User: A lone tryptophan sits at one end of the binding site on this target, an ESX-1 secretion-associated protein from Actinophytocola sp. A helical minibinder of 91 residues lies against it.

Target sequence: MSPNLGVEIQSLREDAKVWDQAASDIAEPKRAVSGLTVNGGQDVTGMGERMGVDQTYERARRKVEELLGQGQEYLGVLADTLIAVANDYQAREQGSERGFRALDGELEGN

Starting binder: MDKYLKRLDKAAEKWGDQIKEDDIIELLEEIKDAYKNNKDGYDDSDKDVADIKDDKLNKLIGYFQFLMSIKRLKLRFREERKRDEDEDDDD

Modelled complex:
Amino acid sequence: MSPNLGVEIQSLREDAKVWDQAASDIAEPKRAVSGLTVNGGQDVTGMGERMGVDQTYERARRKVEELLGQGQEYLGVLADTLIAVANDYQAREQGSERGFRALDGELEGN
Amino acid sequence: MDKYLKRLDKAAEKWGDQIKEDDIIELLEEIKDAYKNNKDGYDDSDKDVADIKDDKLNKLIGYFQFLMSIKRLKLRFREERKRDEDEDDDD
Repeated sequence: MSPNLGVEIQSLREDAKVWDQAASDIAEPKRAVSGLTVNGGQDVTGMGERMGVDQTYERARRKVEELLGQGQEYLGVLADTLIAVANDYQAREQGSERGFRALDGELEGN
Repeated sequence: MDKYLKRLDKAAEKWGDQIKEDDIIELLEEIKDAYKNNKDGYDDSDKDVADIKDDKLNKLIGYFQFLMSIKRLKLRFREERKRDEDEDDDD
């Protein structure tokens, strides 16, 4: 395997941390959107209720909340996948020590 | 390797199919239209009705923009993966 494999493994793990942190960062926005409900008696009065402003706002809020949850799931899958790839590469590198010797020193110097 | 990329592609497809910018923009336009119609019938004693507490709407728009930034990150990752595949195919 090339002398860059160790750098590739580290890069995958670092990317996984970035995506995992991004997934974790969605939790607060998602919770905040869940709390941004519009109560007709407090936030919208009789005219707004007749015009359906509270209902239309709630549809938009629920859609944003739903998509944030799906994004959190996607970023989690992305992070897990990068870890799995990194682990697979690491296992290959350890196994290849028996059968494949990289060109020693040349690959690292060049 | 192919198994991991298939899983990632499936998740990205699911996520991308659910994020239809036009759907959310249409809902935001419906809010704007309802606000305009409310303004036309609005009297001064009910000013809070038309506002939907600007803070809440502005925050919701901000979270929508955050959602779009996450979508952009997905597109960059796919571009990097596609570039790597092209290298492997050539050599």

How should I read the comparisons?

Advisor: All structures and binding outcomes here are computed, and none is measured in an experiment. Each variant mutates the binder and is compared with the reference, the best design so far.

User: Leucine 60, in the binder's third helix, packs against target Tyr57, Ala60, Arg61 and Val64. Would mutating leucine 60 to phenylalanine improve on the reference?

Advisor: No, it is a predicted setback. No reliable pose emerges, perhaps because the ring is too bulky for this enclosed spot.

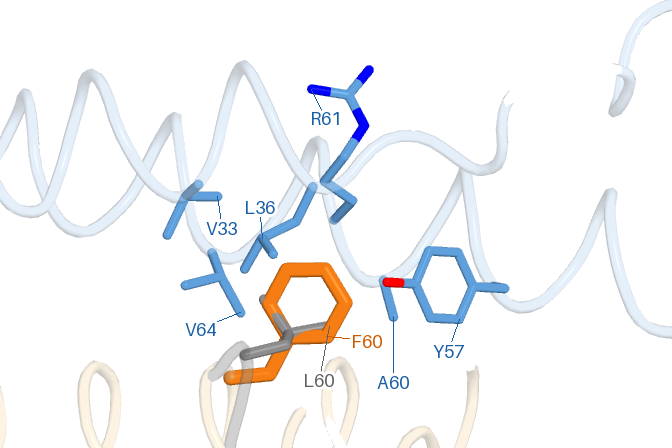
Leucine 60 (gray) to phenylalanine (orange), with target residues including Tyr57, Arg61 and Val64 in blue. The close-ups each come from a single predicted structure, whose polar contacts are dashed; the description keeps to bonds found in a majority of the models.

User: Phenylalanine 77, further along that helix, grazes target Leu78. What would you expect from phenylalanine 77 to isoleucine?

Advisor: Probably weaker binding, with an uncertain pose. That light contact hardly explains the loss.

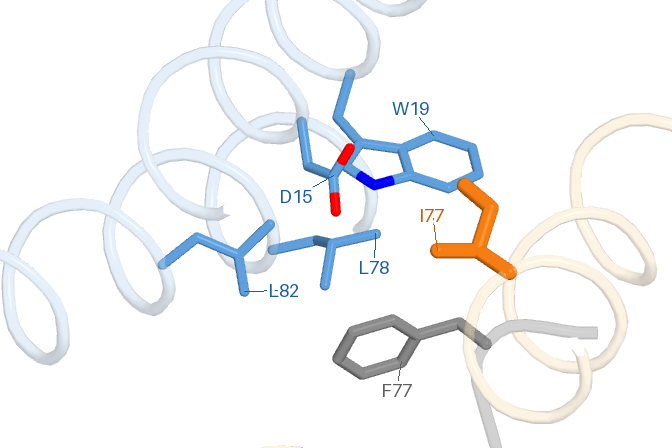
Phenylalanine 77 to isoleucine, overlaid on the earlier pose, near target Trp19 and Leu78.

User: Lysine 14, in the first helix, has no steady target contact. Does lysine 14 to arginine make a stronger or weaker binder?

Advisor: Neither, as predicted binding is comparable, though the pose is doubtful. Keeping the charge at a peripheral position plausibly changes little.

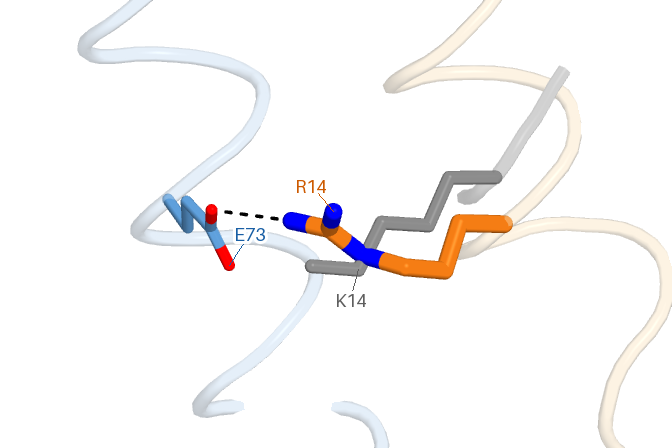
Lysine 14 to arginine, with target Glu73.

User: Tyrosine 4, also in the first helix, rests on target Val85 and Asp88. True or false: tyrosine 4 to phenylalanine boosts predicted affinity.

Advisor: False, predicted affinity falls, and the binder has no clear placement. The hydroxyl may suit the polar surroundings of Asp88.

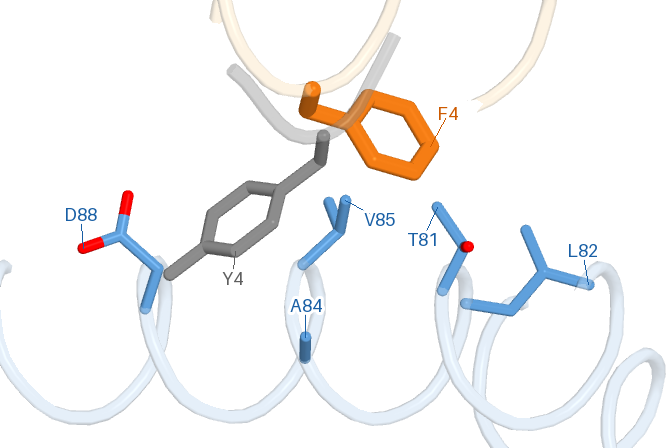
Tyrosine 4 to phenylalanine, overlaid on the earlier pose, near target Val85 and Asp88.

User: Binder Leu8 touches target Leu78 and Thr81, and binder Ile70 touches target Ile26 and Leu75. In the second helix, Glu30 meets target Thr56 and forms a salt bridge with Arg59. Verdict on leucine 8 to phenylalanine, glutamate 30 to lysine and isoleucine 70 to phenylalanine together?

Advisor: Detrimental in the prediction, with no dependable pose. Crowding by either ring or repulsion from target Arg59 could be responsible.

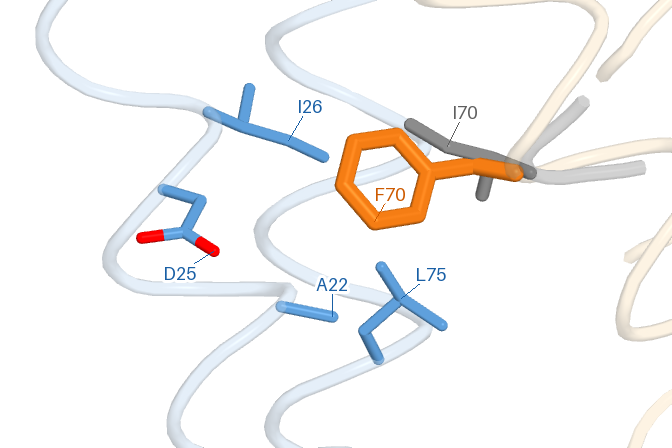
Isoleucine 70 to phenylalanine, with target Ile26 and Leu75.

User: Alanine 11, in the first helix, lies against target Tyr74. Tell me what alanine 11 to lysine does to affinity.

Advisor: It raises predicted affinity greatly, and this variant becomes the reference. The lysine only brushes target Tyr74 and Val77, while the distant binder Tyr35 gains packing on target Val53 and a hydrogen bond to Asp54. The benefit may be indirect, since the lysine's own contacts don't explain it.

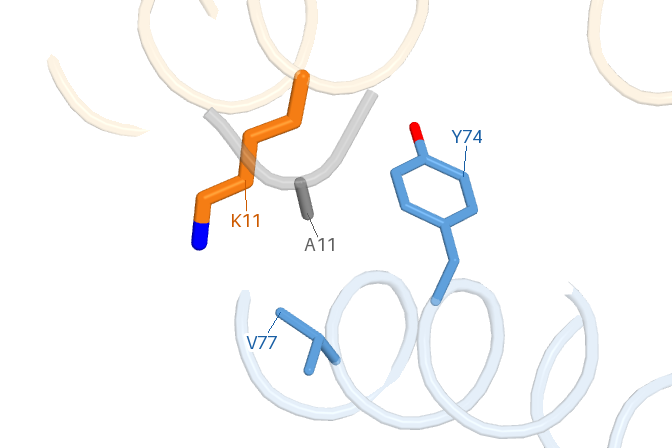
Alanine 11 to lysine, with target Tyr74 and Val77.

User: Tryptophan 15, a turn further on, covers target Gly71 and Tyr74. Would tryptophan 15 to phenylalanine be an improvement?

Advisor: No, it is a large predicted setback, and the pose becomes unreliable. Glycine leaves a hollow on a helix, which the broad indole probably fills better.

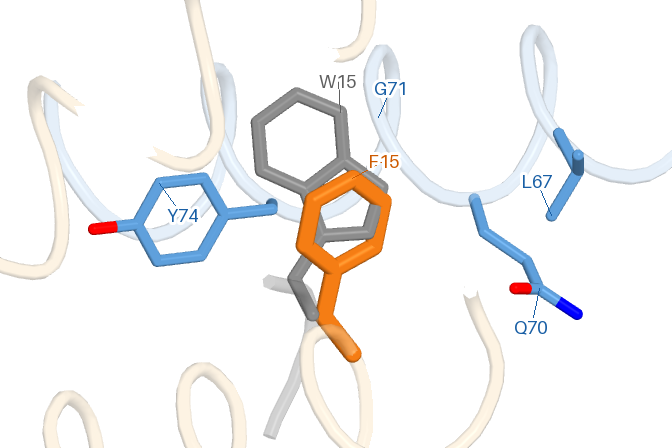
Tryptophan 15 to phenylalanine, with target Gly71 and Tyr74.

User: Isoleucine 31, in the second helix, packs against target Thr56 and Tyr57. What do you expect from isoleucine 31 to valine?

Advisor: Probably much weaker binding, with no settled pose. Losing one carbon may loosen the fit.

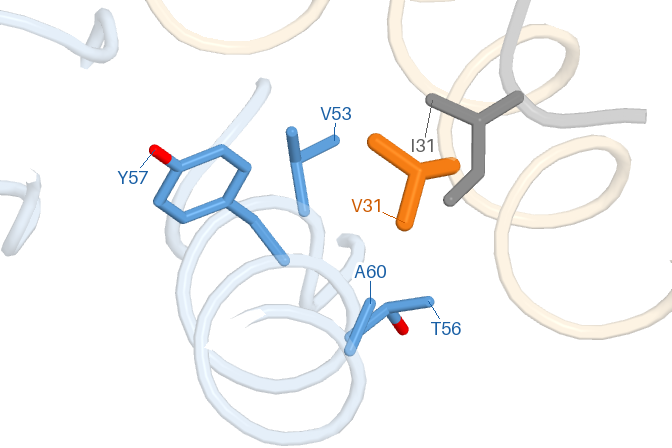
Isoleucine 31 to valine, with target Thr56 and Tyr57.

User: Binder Gln18, in the first helix, skims target Leu67 and Gln70. Lys53, in the third, touches target Val38 and pairs with Asp54, while Asp88 in the tail has no steady partner. With glutamine 18 to asparagine, lysine 53 to leucine and aspartate 88 to valine, is the binder stronger or weaker?

Advisor: Weaker, as modelled. Asn18 grazes target Leu67, Leu53 packs on target Tyr57, and Val88 grazes target Glu8. Target Asp54 loses both its salt bridge and its hydrogen bond to binder Tyr35, a plausible cost, though no mutation is isolated.

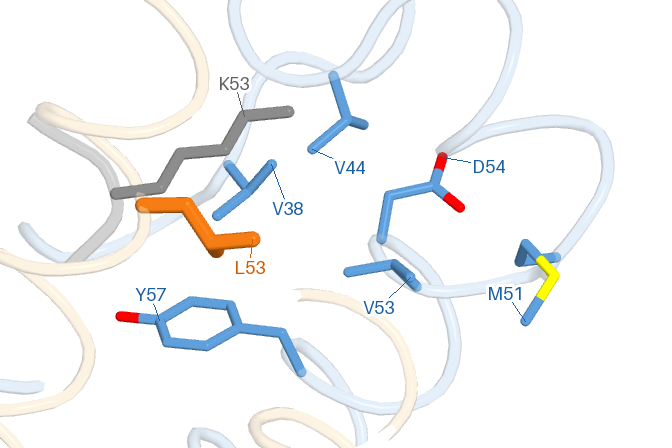
Lysine 53 to leucine, with target Val38, Asp54 and Tyr57.

User: In the third helix, Leu57 contacts target Tyr57, Leu73 contacts target Trp19, and Glu85 has no lasting contact. True or false: leucine 57 to methionine, leucine 73 to aspartate and glutamate 85 to valine together boost affinity.

Advisor: False, predicted affinity drops sharply. Met57 barely reaches the tyrosine, and neither Asp73 nor Val85 holds the target. A carboxylate is probably a poor partner for Trp19, but the other mutations may share the blame.

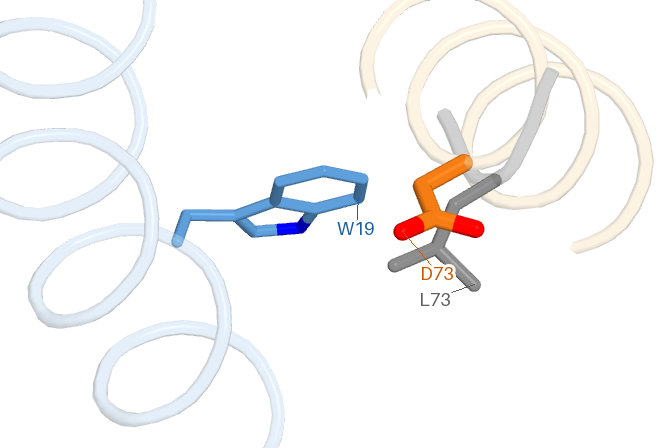
Leucine 73 to aspartate, with target Trp19.

User: On that helix, Leu57 meets target Tyr57, Tyr63 lies across target Pro29, Ala32, Val33 and Leu36, and Phe77 now touches target Asp15 and Trp19. Verdict on leucine 57 to lysine, tyrosine 63 to tryptophan and phenylalanine 77 to tyrosine?

Advisor: Strongly detrimental by prediction, without a trustworthy pose. Added charge, bulk or polarity could each disturb this largely nonpolar face.

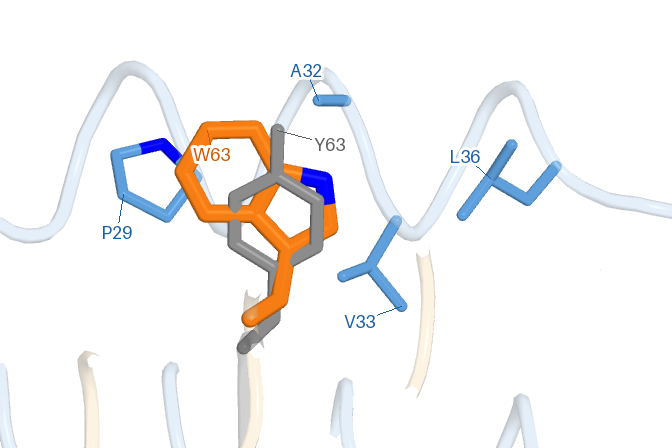
Tyrosine 63 to tryptophan, with target Pro29, Ala32, Val33 and Leu36.

User: Leucine 8, in the first helix, sits on target Leu78 and Thr81. Tell me what leucine 8 to alanine does.

Advisor: It raises predicted affinity, giving a new reference. Alanine keeps both contacts and the pose shifts: binder Leu5 reaches target Thr81 and binder Trp15 reaches target Leu75, although Tyr35 loses its partners. A smaller side chain may let the helix settle closer.

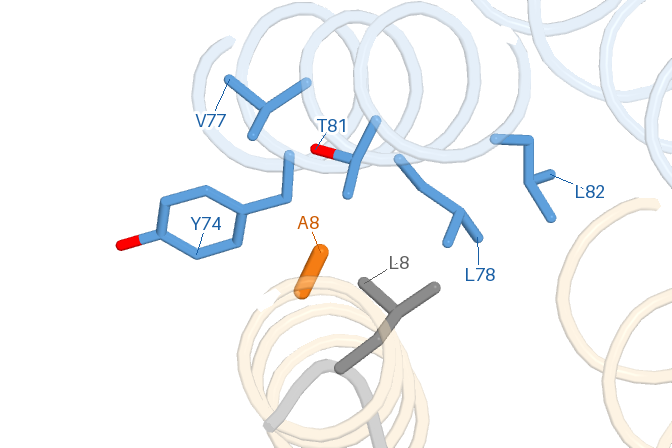
Leucine 8 to alanine, with target Leu78 and Thr81.

User: Methionine 1, at the binder's tip, now has no steady contact. Would methionine 1 to asparagine beat the reference?

Advisor: No, it is predicted to be a lateral change. Asparagine touches target Val85 and hydrogen-bonds to Asp88, but binder Ile52 and Leu67 lose some packing. Contacts at a flexible end may be worth little.

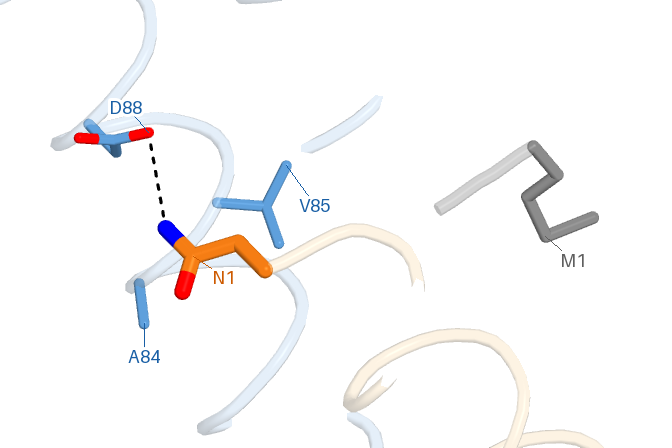
Methionine 1 to asparagine, with the old binder overlaid on the new pose, near target Val85 and Asp88.

User: Asn38, in the second helix, skims target Met47, Gly48 and Met51. In the third, Val49 touches target Thr45, and Leu67 packs on target Val64, Leu67 and Leu68. What would asparagine 38 to leucine, valine 49 to phenylalanine and leucine 67 to asparagine do?

Advisor: Probably weaken binding greatly, and the pose is unresolved. Placing an amide in that hydrophobic cluster is a likely cause, though it isn't tested alone.

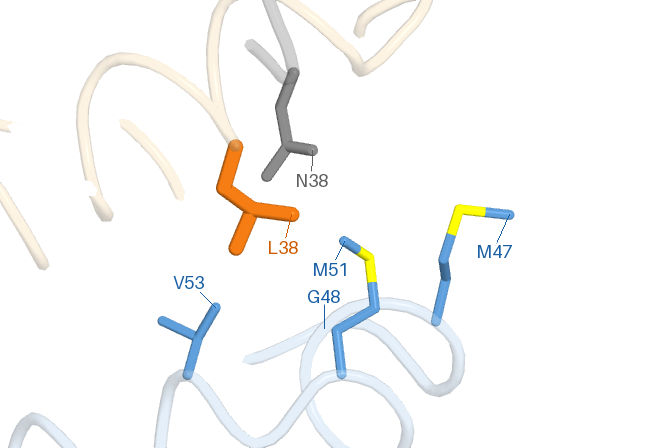
Asparagine 38 to leucine, with target Met47, Gly48 and Met51.

User: Binder Asn38 has those same light contacts, and the tail's Asp88 and Asp89 have no steady ones. Do asparagine 38 to aspartate, aspartate 88 to valine and aspartate 89 to glutamate give a stronger or weaker binder?

Advisor: Stronger, by prediction, and all three enter the reference. Asp38 packs against target Arg50 with a hydrogen bond involving the backbone, while the tail stays free. Binder Tyr35 regains target Val53 and Asp54, and binder Gln18 hydrogen-bonds to target Gln70. An acid may suit the arginine's neighborhood, but the credit belongs to the set.

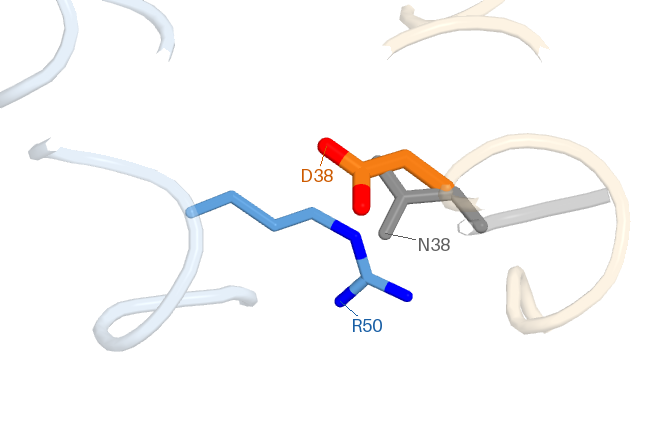
Asparagine 38 to aspartate, with the old binder overlaid on the new pose, beside target Arg50.

User: Binder Ile31 still contacts target Thr56 and Tyr57. True or false: in this reference, isoleucine 31 to valine boosts affinity.

Advisor: False, predicted affinity goes down. Valine keeps both contacts, but binder Gln18 loses target Leu67 and Gln70. A looser fit could account for both valine results, though the contacts don't show it directly.

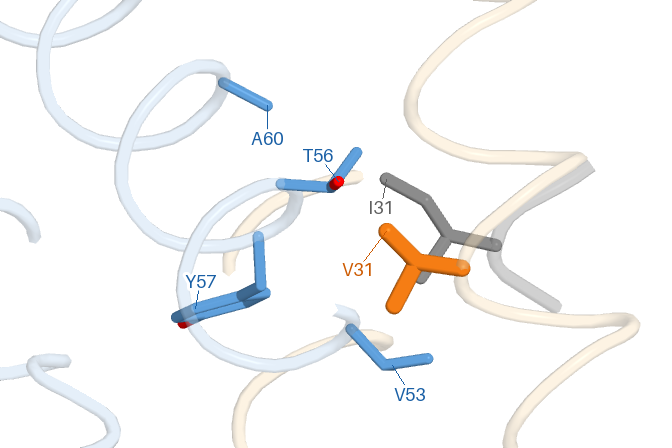
Isoleucine 31 to valine, with target Val53, Thr56 and Tyr57.

User: Binder Trp15 now packs on target Gln70, Gly71, Tyr74 and Leu75, and hydrogen-bonds to the backbone of Leu67. Verdict on tryptophan 15 to phenylalanine here?

Advisor: Highly detrimental in the prediction, again with no convincing pose. Phenylalanine lacks both the indole's breadth and its NH donor, and either may matter.

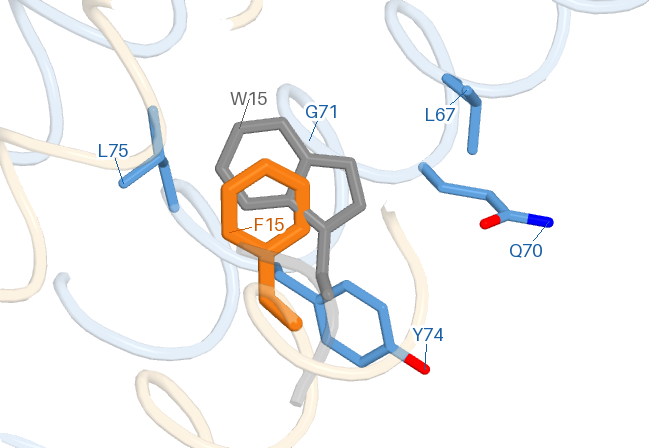
Tryptophan 15 to phenylalanine, with target Leu67, Gly71, Tyr74 and Leu75.

User: Which design is best overall?

Advisor: It combines leucine 8 to alanine, alanine 11 to lysine, asparagine 38 to aspartate, aspartate 88 to valine and aspartate 89 to glutamate. It is predicted to bind far better than the start, with a confidently modelled interface.

Final binder: MDKYLKRADKKAEKWGDQIKEDDIIELLEEIKDAYKNDKDGYDDSDKDVADIKDDKLNKLIGYFQFLMSIKRLKLRFREERKRDEDEVEDD

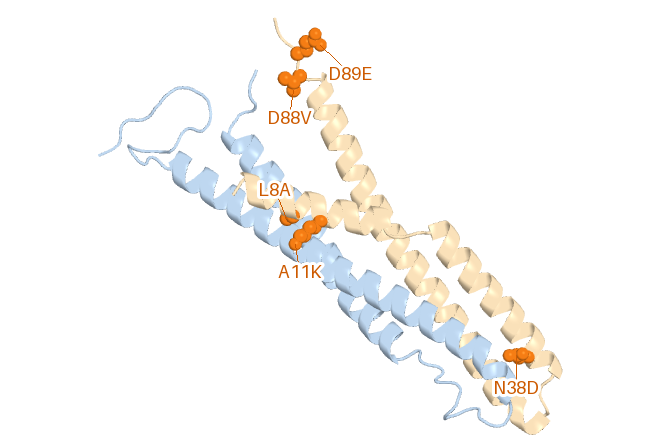
The final complex, with the target pale blue, the binder pale orange and side chains that differ from the start as orange spheres.

User: What does this target want from a binder?

Advisor: The predictions favor tryptophan at binder position 15 over target Gly71, isoleucine at 31 against target Thr56 and Tyr57, and leucine at 60 beside target Val64. They also favor a small residue at 8 and lysine at 11, although the lysine's role is unclear.

Evidence from combined mutations supports keeping binder Leu57, Tyr63 and Leu67 on the target's nonpolar face, and Leu73 alongside Phe77 at target Trp19. At the polar edge, the best design places Asp38 by target Arg50, with Tyr35 and Lys53 engaging target Asp54.

The predictions argue against shrinking binder positions 15 or 31, putting phenylalanine at 4 or 60 or isoleucine at 77, and, more tentatively, placing polar or charged side chains against the hydrophobic patches.